The target is a bacterial GTP-binding protein: MQVDHHDLAHEFPEFKDEIYKLKISSTHFARLFDEYERTEREVHRIEVEDVPVSDILIEDLKKKRLHLKDEIYALLRNGGVPAH

The starting antibody Fv, numbered sequentially along each chain: VH: QVQLVESGGGVVRPGRSLRLSCAASGFAVSTKAMNWVRQAPGKGLEWVAYITKDGLKMYYRDSVKGRFTISRDDSKNTLYLQMNSLRTEDTAVYYCARNDRERGPIPGGVRYKVVWGLGTTVTVSS VL: DIVMTQSPLSLSVTPGEPASISCRSSQSVLNIFGANFLDWYLQKPGHSPQLLIYLASNRASGVPDRFSGSGSGTEYTLKISRVEAEDVGVYYCMQSLESSRTFGQGTKLEIK

The predicted pose of the binder on its target:
Amino acid sequence: MQVDHHDLAHEFPEFKDEIYKLKISSTHFARLFDEYERTEREVHRIEVEDVPVSDILIEDLKKKRLHLKDEIYALLRNGGVPAH
Amino acid sequence: QVQLVESGGGVVRPGRSLRLSCAASGFAVSTKAMNWVRQAPGKGLEWVAYITKDGLKMYYRDSVKGRFTISRDDSKNTLYLQMNSLRTEDTAVYYCARNDRERGPIPGGVRYKVVWGLGTTVTVSS
Amino acid sequence: DIVMTQSPLSLSVTPGEPASISCRSSQSVLNIFGANFLDWYLQKPGHSPQLLIYLASNRASGVPDRFSGSGSGTEYTLKISRVEAEDVGVYYCMQSLESSRTFGQGTKLEIK
């Protein structure tokens, strides 16, 4: 069985230094980062442990993960300033 | 038919080692998360260890960490528990168990059960 | 480790009457997406355990509908609407929120 890891270091290798800086300097970024990492850990766990949640619930978590990734990318691209 | 058969139990003195085997049939051990659970005589159930279906993570109860190792051999379709430095409190019937998540008949639905072996007895006494 | 405490530790039930078993966890077993990582098992005399309820309220495959589970967070209940002779055995709750899974101490159900 193949199970992919979606941690942020692997998703945004080109922004490694920016991630570190924003985690320290931006409470908003730090919260998004933490929420992404918690969501990714739960998706990964569900898949490797055969947790018997519905496919609807796992799909909703994957959509949440994608939304968080997009928000984080917008901040990384704009130096920590939310896009409009 | 899905089946799990444990073997390798016995009577040993404290400090010795045993390796338990759990032979699987009707499924591949590499596709399911697998557990060892034990039950001391006249006592309740106690989880011991599990291995994730990708085989990359192994977890243990604190009282056996560093002494027990869960592993599997995909070519023999067998789960193992290597038990080193055995203590009298390790005396128990040892069960292997697997989680069995399947899609239910309704889209997005789930059918779930846990398959258990019959157990193998380990007695650690001086 | 999360400690699971069951009550009562034994009960004697007249056939056809309901039964209720409680399970309390030392900390919440509700995860961040709202699932309760609490399972119920039955071990009939002389048999391996069998799963009854998973994720607090879902019946496992083949389990009769007289079994139901409820609860959230730290408090969970297994109910049997009408006890039958085949229901005798020891009932365990188990949390699987943490990697180090833990069982309750068990509740022995007997027919009076």
């Amino acid at each position: 069985m193949q199970v992919d890891h979606h941690d942020l270091a692997h998703e945004f290798p080109e922004f490694k230094d920016e991630i570190y800086k924003l985690k320290i300097s931006s409470t908003h970024f730090a919260r998004l980062f933490d929420e992404y990492e918690r969501t990714e850990r739960e998706v990964h766990r569900i898949e490797v442990e055969d947790v018997p949640v519905s496919d609807i619930l796992i799909e909703d978590l994957k959509k949440k993960r994608l939304h968080l990734k997009d928000e984080i990318y917008a901040l990384l691209r704009n130096g920590g300033v939310p896009a409009h | 038919q899905v089946q799990l058969v444990e073997s390798g139990g016995g009577v040993v003195r404290p400090g010795r080692s045993l390796r338990l085997s759990c032979a699987a049939s009707g499924f591949a051990v590499s596709t399911k998360a697998m557990n060892w659970v034990r039950q001391a005589p006249g006592k309740g159930l106690e989880w011991v260890a599990y291995i994730t279906k990708d085989g990359l993570k192994m977890y243990y109860r604190d009282s056996v960490k560093g002494r027990f190792t869960i592993s599997r051999d995909d070519s023999k379709n067998t789960l193992y528990l290597q038990m080193n430095s055995l203590r009298t409190e390790d005396t128990a019937v040892y069960y292997c168990a697997r989680n069995d998540r399947e899609r239910g008949p309704i889209p997005g639905g789930v059918r779930y059960k846990v398959v258990w072996g019959l157990g193998t007895t380990v007695t650690v006494s001086s | 480790d999360i400690v699971m405490t069951q009550s009562p530790l034994s009960l004697s039930v007249t056939p056809g009457e309901p039964a209720s078993i409680s399970c309390r966890s030392s900390q919440s077993v509700l995860n961040i997406f709202g699932a309760n990582f609490l399972d119920w098992y039955l071990q009939k005399p002389g048999h391996s355990p069998q799963l009854l309820i998973y994720l607090a309220s879902n019946r496992a495959s083949g389990v009769p509908d007289r079994f139901s589970g409820s609860g959230s967070g730290t408090e969970y209940t297994l109910k049997i609407s009408r006890v039958e002779a085949e229901d005798v055995g020891v009932y365990y709750c188990m949390q699987s929120l943490e990697s180090s899974r833990t069982f309750g101490q068990g509740t022995k159900l007997e027919i009076k």

None of these antibodies has been made or tested, so every structure and binding effect here is a prediction.

How does a mutant with heavy-chain E57 and light-chain Y37, from the changes K57E and F37Y, compare with the start? The old lysine has no steady contact, while the phenylalanine rests against target R45 and V51. The mutant is predicted to bind more tightly and becomes the working design. The glutamate hydrogen-bonds to target H44, and the tyrosine keeps the ring's packing while adding a hydrogen bond to target E42. Either new bond could explain the gain.

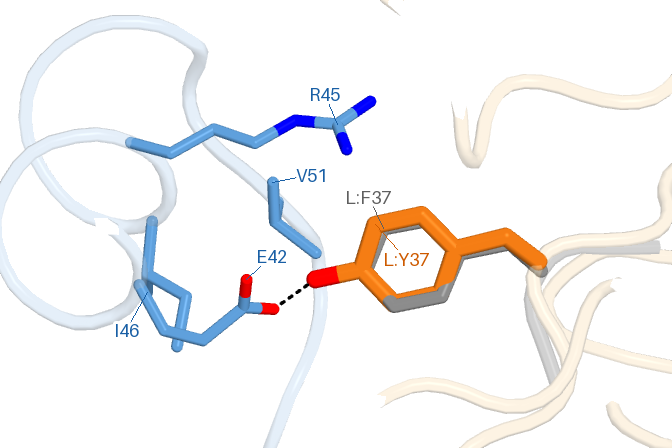
Light-chain F37Y, with the old side chain gray, the new one orange, and target E42, R45, I46 and V51 blue. In every panel, a dashed line is a polar contact in that particular model; the description keeps to bonds found in a majority of the models.

Is it true that light-chain Y37L, which removes that tyrosine from beside target E42, R45 and V51, weakens binding? True: predicted binding is far weaker, and the tyrosine stays. The mutant cannot be placed reliably on the target. Leucine has neither a flat ring nor a hydroxyl, so hydrophobicity alone seems insufficient here.

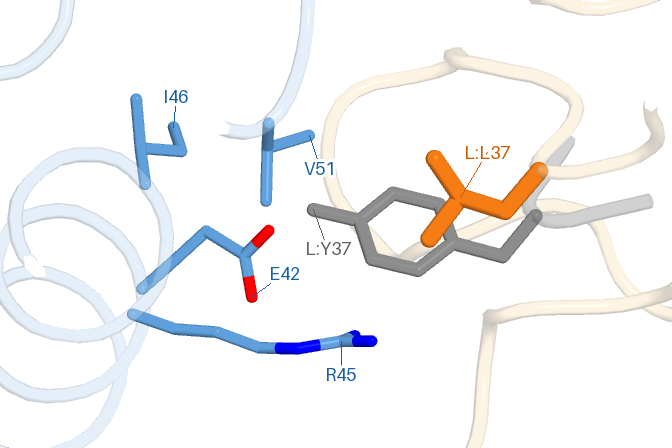
Light-chain Y37L beside target E42, R45, I46 and V51.

Light-chain R101 forms a salt bridge with target E49 but sits near the like charge of target R45. Does R101M bind more tightly or more loosely? Far more loosely, by prediction, so the arginine stays. No trustworthy bound structure emerges, but the salt bridge probably outweighs any repulsion that a neutral methionine would relieve.

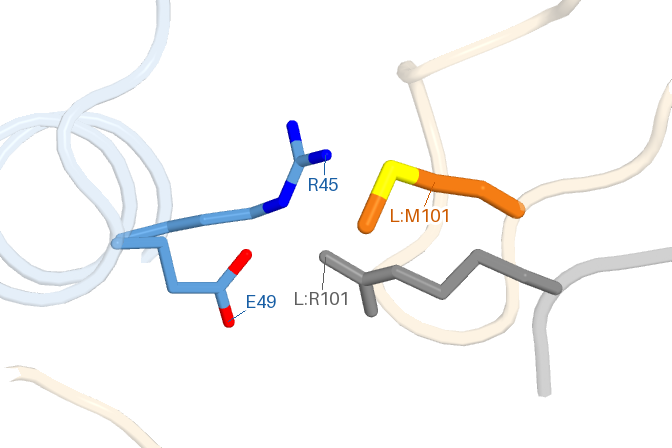
Light-chain R101M with target R45 and E49.

Does light-chain L97V gain or lose affinity, given that the leucine hydrogen-bonds to target R45 through its backbone? Neither: computed affinity is about the same, and the working design keeps leucine. Valine makes the same bond, as one might expect when the side chain takes no part in it.

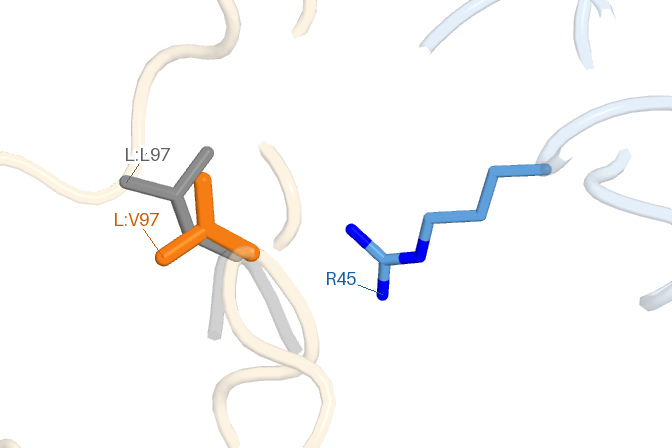
Light-chain L97V next to target R45.

Light-chain I32 lies against R38 and E42 on a target helix. Does I32T make the antibody less sticky? No, it is predicted to be about equally sticky, and the change is not kept. Threonine finds no steady contact, and packing also disappears between light-chain N31 and target E42 and between light-chain F33 and target L57. The isoleucine's packing apparently contributes little.

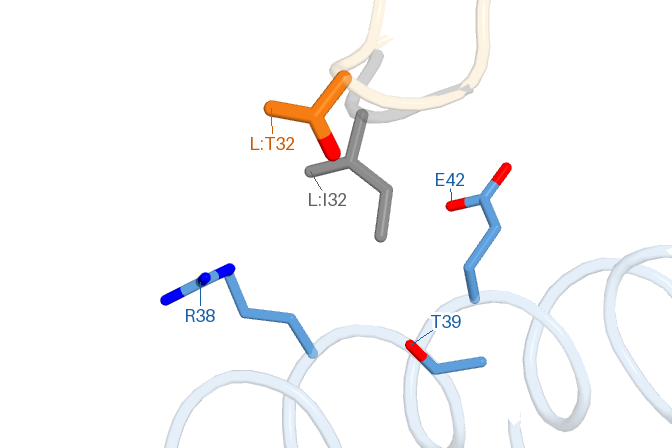
Light-chain I32T with target R38, T39 and E42.

How does light-chain I32E, replacing the same isoleucine beside target R38 and E42, affect the favourability of binding? Predicted favourability goes up, and this becomes the working design. The glutamate lies along target R38 and forms a salt bridge with it. Neighbouring light-chain F33 trades target I46 and V53 for R38 and T39. Since threonine made little difference, the benefit likely comes from complementary charge rather than polarity alone.

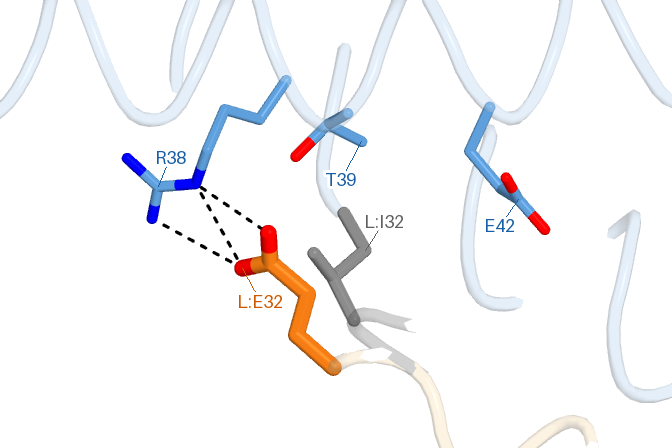
Light-chain I32E with target R38, T39 and E42.

Heavy-chain A33 touches target E49. Heavy-chain R101 rests on target D50 and P52, hydrogen-bonds to the backbone of V51 and V53, and pairs with the charge of D55. How does a mutant with heavy-chain A33F and R101L bind? More tightly, the prediction says, and both changes join the working design.

The phenylalanine covers target E49 and D50, with its backbone bonding to D50, while the leucine preserves the packing against target D50 and P52. Heavy-chain R103, already paired with target D55, takes over the bonds to V51 and V53, though heavy-chain K53 and N99 lose theirs to the backbone of target E47 and E49. The handover may make the old arginine dispensable, but neither change can be credited alone.

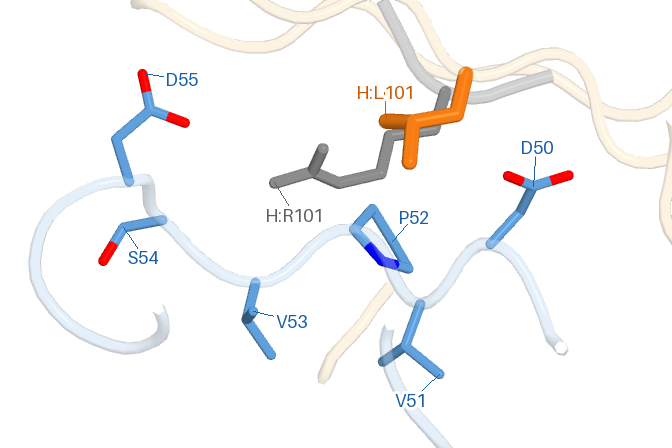
Heavy-chain R101L along the target stretch from D50 to D55.

Is it true that heavy-chain F33L, taking that ring away from target E49 and D50, makes a weaker binder? False: modelled binding barely shifts, and phenylalanine stays. Leucine touches target E49 but not D50, and heavy-chain Y50 regains its packing against target E49. An aromatic ring does not appear essential here.

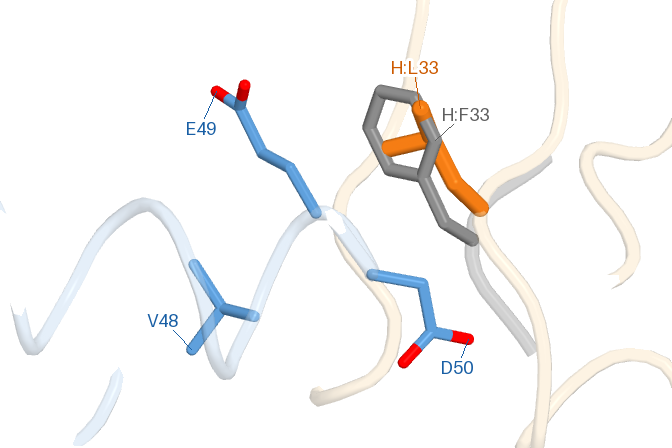
Heavy-chain F33L beside target V48, E49 and D50.

Do light-chain Y37R and L55W together tighten or loosen binding? The tyrosine contacts target E42, R45 and V51, and the leucine sits on the target loop at V51, P52 and V53. Predicted binding is far looser, so neither is kept. Tryptophan still covers the loop, but the arginine loses the tyrosine's contacts and puts a positive charge near target R45. Heavy-chain R103 loses its salt bridge to target D55, and light-chain N31 its bond to target E42. Repulsion is a plausible cause, though tryptophan's bulk may contribute.

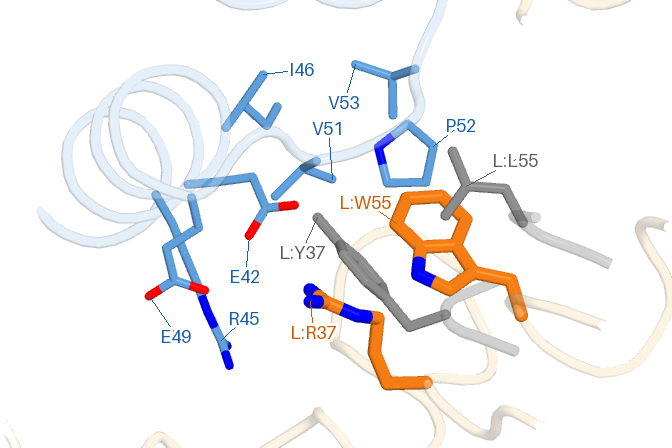
Light-chain L55W and Y37R with target E42, R45, V51, P52 and V53.

Heavy-chain E57 bonds to target H44, and light-chain Y37 to target E42. Does reverting them, with E57K and Y37F, gain or lose affinity? The mutant loses predicted affinity and is set aside. Both hydrogen bonds vanish, although phenylalanine still leans on target R45 and V51, and new bonds to the target's backbone elsewhere apparently fail to compensate. This supports the glutamate and tyrosine as a pair without separating their effects.

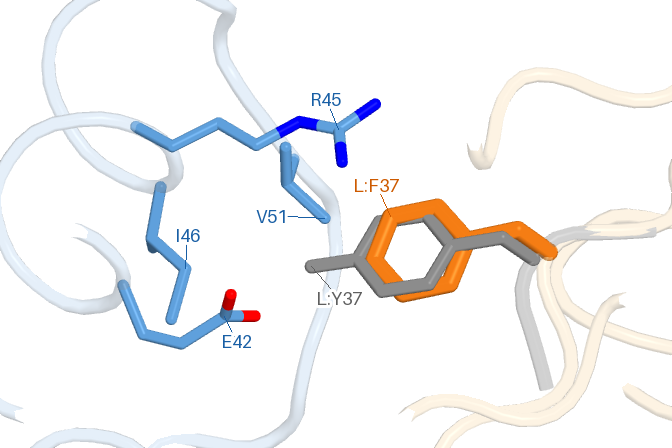
Light-chain Y37F beside target E42, R45, I46 and V51.

Is the antibody less sticky with heavy-chain E57D and light-chain R101W, which replace the partners of target H44 and E49 respectively? Yes, it is expected to be far less sticky, and the working design stands. There is no dependable bound structure to inspect. Aspartate's shorter reach may matter, but the earlier methionine mutant suggests that losing the arginine could be enough.

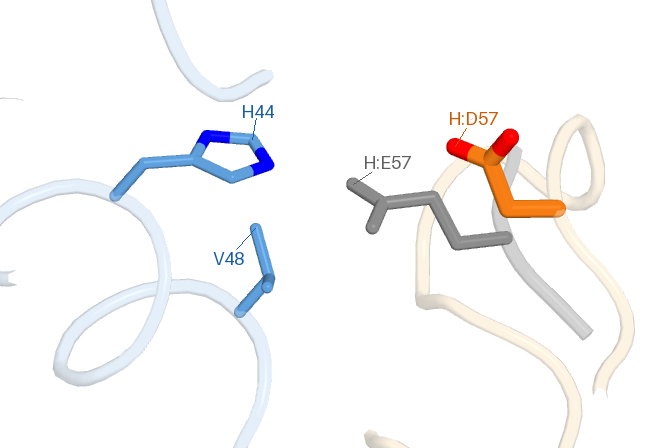
Heavy-chain E57D, laid onto the working design's pose, with target H44 and V48.

Light-chain N31 hydrogen-bonds to target E42, and light-chain L55 covers target V51 to V53. What do N31R and L55T do to the favourability of binding? It drops sharply in the prediction, and both are left out. The arginine makes a salt bridge with target E42 but also approaches target R45, while threonine only grazes the loop. Light-chain E32 and F33 lose packing around target R38. Repulsion, lost packing or both may outweigh the new salt bridge.

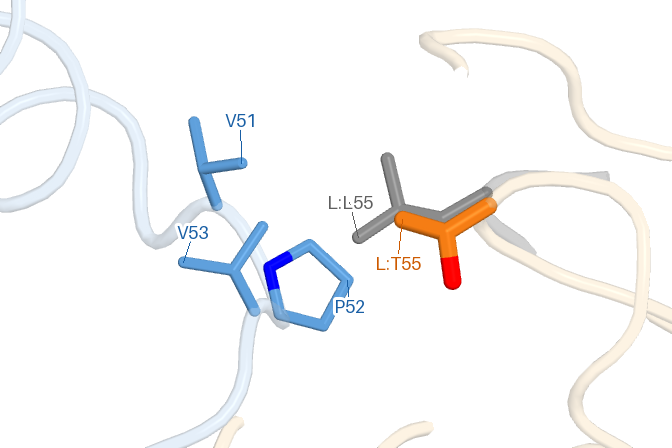
Light-chain L55T with target V51, P52 and V53.

How does a mutant with heavy-chain V110A and light-chain L55Y compare? The valine only brushes target P52, V53 and S54, while the leucine rests on target V51 to V53. Modelled binding is far weaker, so neither change carries forward. Alanine has no steady contact, tyrosine touches the same residues as leucine, and heavy-chain F33 lets go of target D50. These contacts do not readily explain so large a drop.

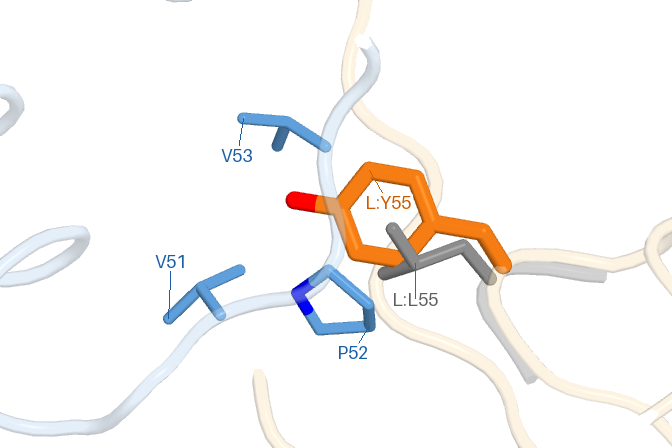
Light-chain L55Y with target V51, P52 and V53.

Heavy-chain N99 makes only glancing contact with target E49 and D50, and light-chain S96 bonds through its backbone to target R45. Is it true that N99R with S96Q weakens binding? False: predicted binding hardly moves, and the working design is unchanged. The arginine bonds to the backbone of target E49 and lies against D50, while glutamine keeps the serine's bond. Heavy-chain F33 loses its hold on target D50, so gains and losses may cancel.

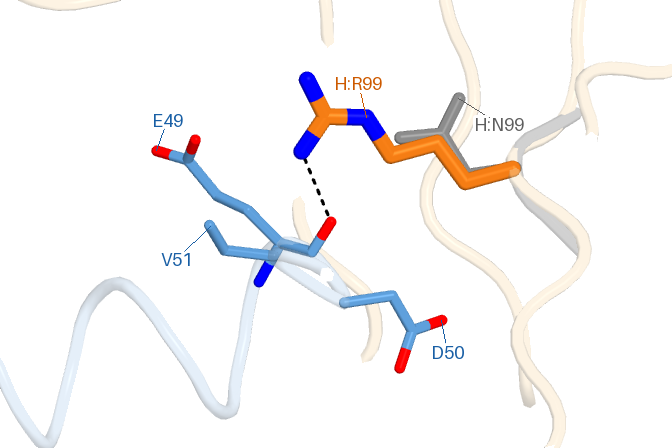
Heavy-chain N99R near target E49, D50 and V51.

Heavy-chain D54 touches M1 at the target's N-terminus. Does D54S gain or lose affinity? Neither: predicted affinity is roughly conserved, and aspartate stays. Serine has no lasting contact, heavy-chain E57 settles against target H44, and heavy-chain F33 parts from target D50. The contact with the terminus looks peripheral.

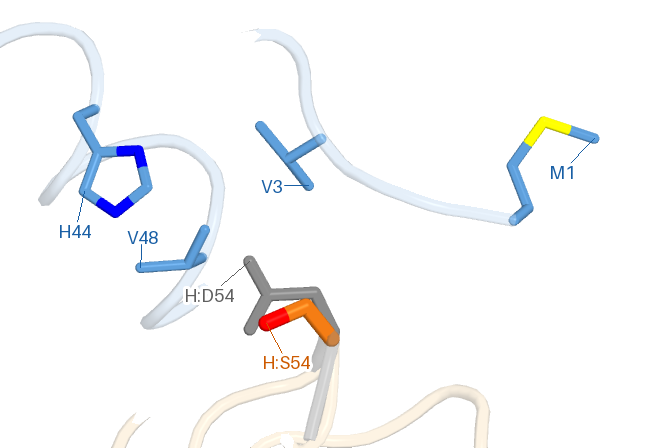
Heavy-chain D54S with target M1, V3, H44 and V48.

Do heavy-chain K32R and light-chain Y37Q make the antibody less sticky? The lysine just reaches target D50, while the tyrosine engages target E42, R45 and V51. Yes, the mutant is predicted to be far less sticky, and it is not kept. The arginine is as marginal as the lysine, but glutamine merely skims target V51, and light-chain N31 loses its bond to target E42. Losing the ring is the likelier cause, in line with the leucine mutant at this position, although this pair does not isolate it.

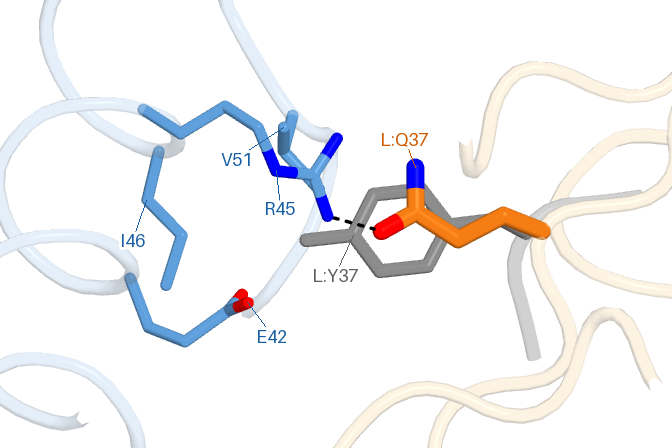
Light-chain Y37Q beside target E42, R45, I46 and V51.

The best design overall carries heavy-chain A33F, K57E and R101L with light-chain I32E and F37Y. It has a confidently modelled interface and is predicted to bind far better than the start.

Its sequence: VH: QVQLVESGGGVVRPGRSLRLSCAASGFAVSTKFMNWVRQAPGKGLEWVAYITKDGLEMYYRDSVKGRFTISRDDSKNTLYLQMNSLRTEDTAVYYCARNDLERGPIPGGVRYKVVWGLGTTVTVSS VL: DIVMTQSPLSLSVTPGEPASISCRSSQSVLNEFGANYLDWYLQKPGHSPQLLIYLASNRASGVPDRFSGSGSGTEYTLKISRVEAEDVGVYYCMQSLESSRTFGQGTKLEIK

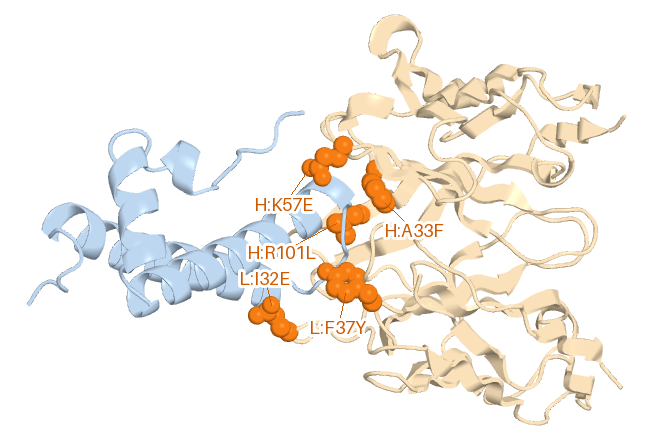
The whole final complex, with the target pale blue, the antibody pale orange, and side chains that differ from the start as orange spheres.

So what does this target want? Along its helix, the predictions favour matched polar partners: a glutamate at light-chain 32 for target R38, and an aromatic ring at light-chain 37 against target R45 and nearby V51. Tyrosine there adds a bond to target E42 and is favoured together with heavy-chain E57, which reaches target H44. Target E49 calls for the positive charge of light-chain R101.

Along the target loop from D50 to V53, the predictions favour hydrophobic cover from phenylalanine or leucine at heavy-chain 33, at its E49 edge, and from leucines at heavy-chain 101 and light-chain 55. Heavy-chain R103 supplies hydrogen bonds to the loop's backbone and a salt bridge to target D55. Heavy-chain 54 and 99 and light-chain 96 and 97 appear more forgiving.

The predictions argue against removing the ring at light-chain 37 or the arginine at light-chain 101. They also discourage adding positive charge near target R45 and making light-chain L55 much larger or smaller, though those warnings rest on mutants with paired changes.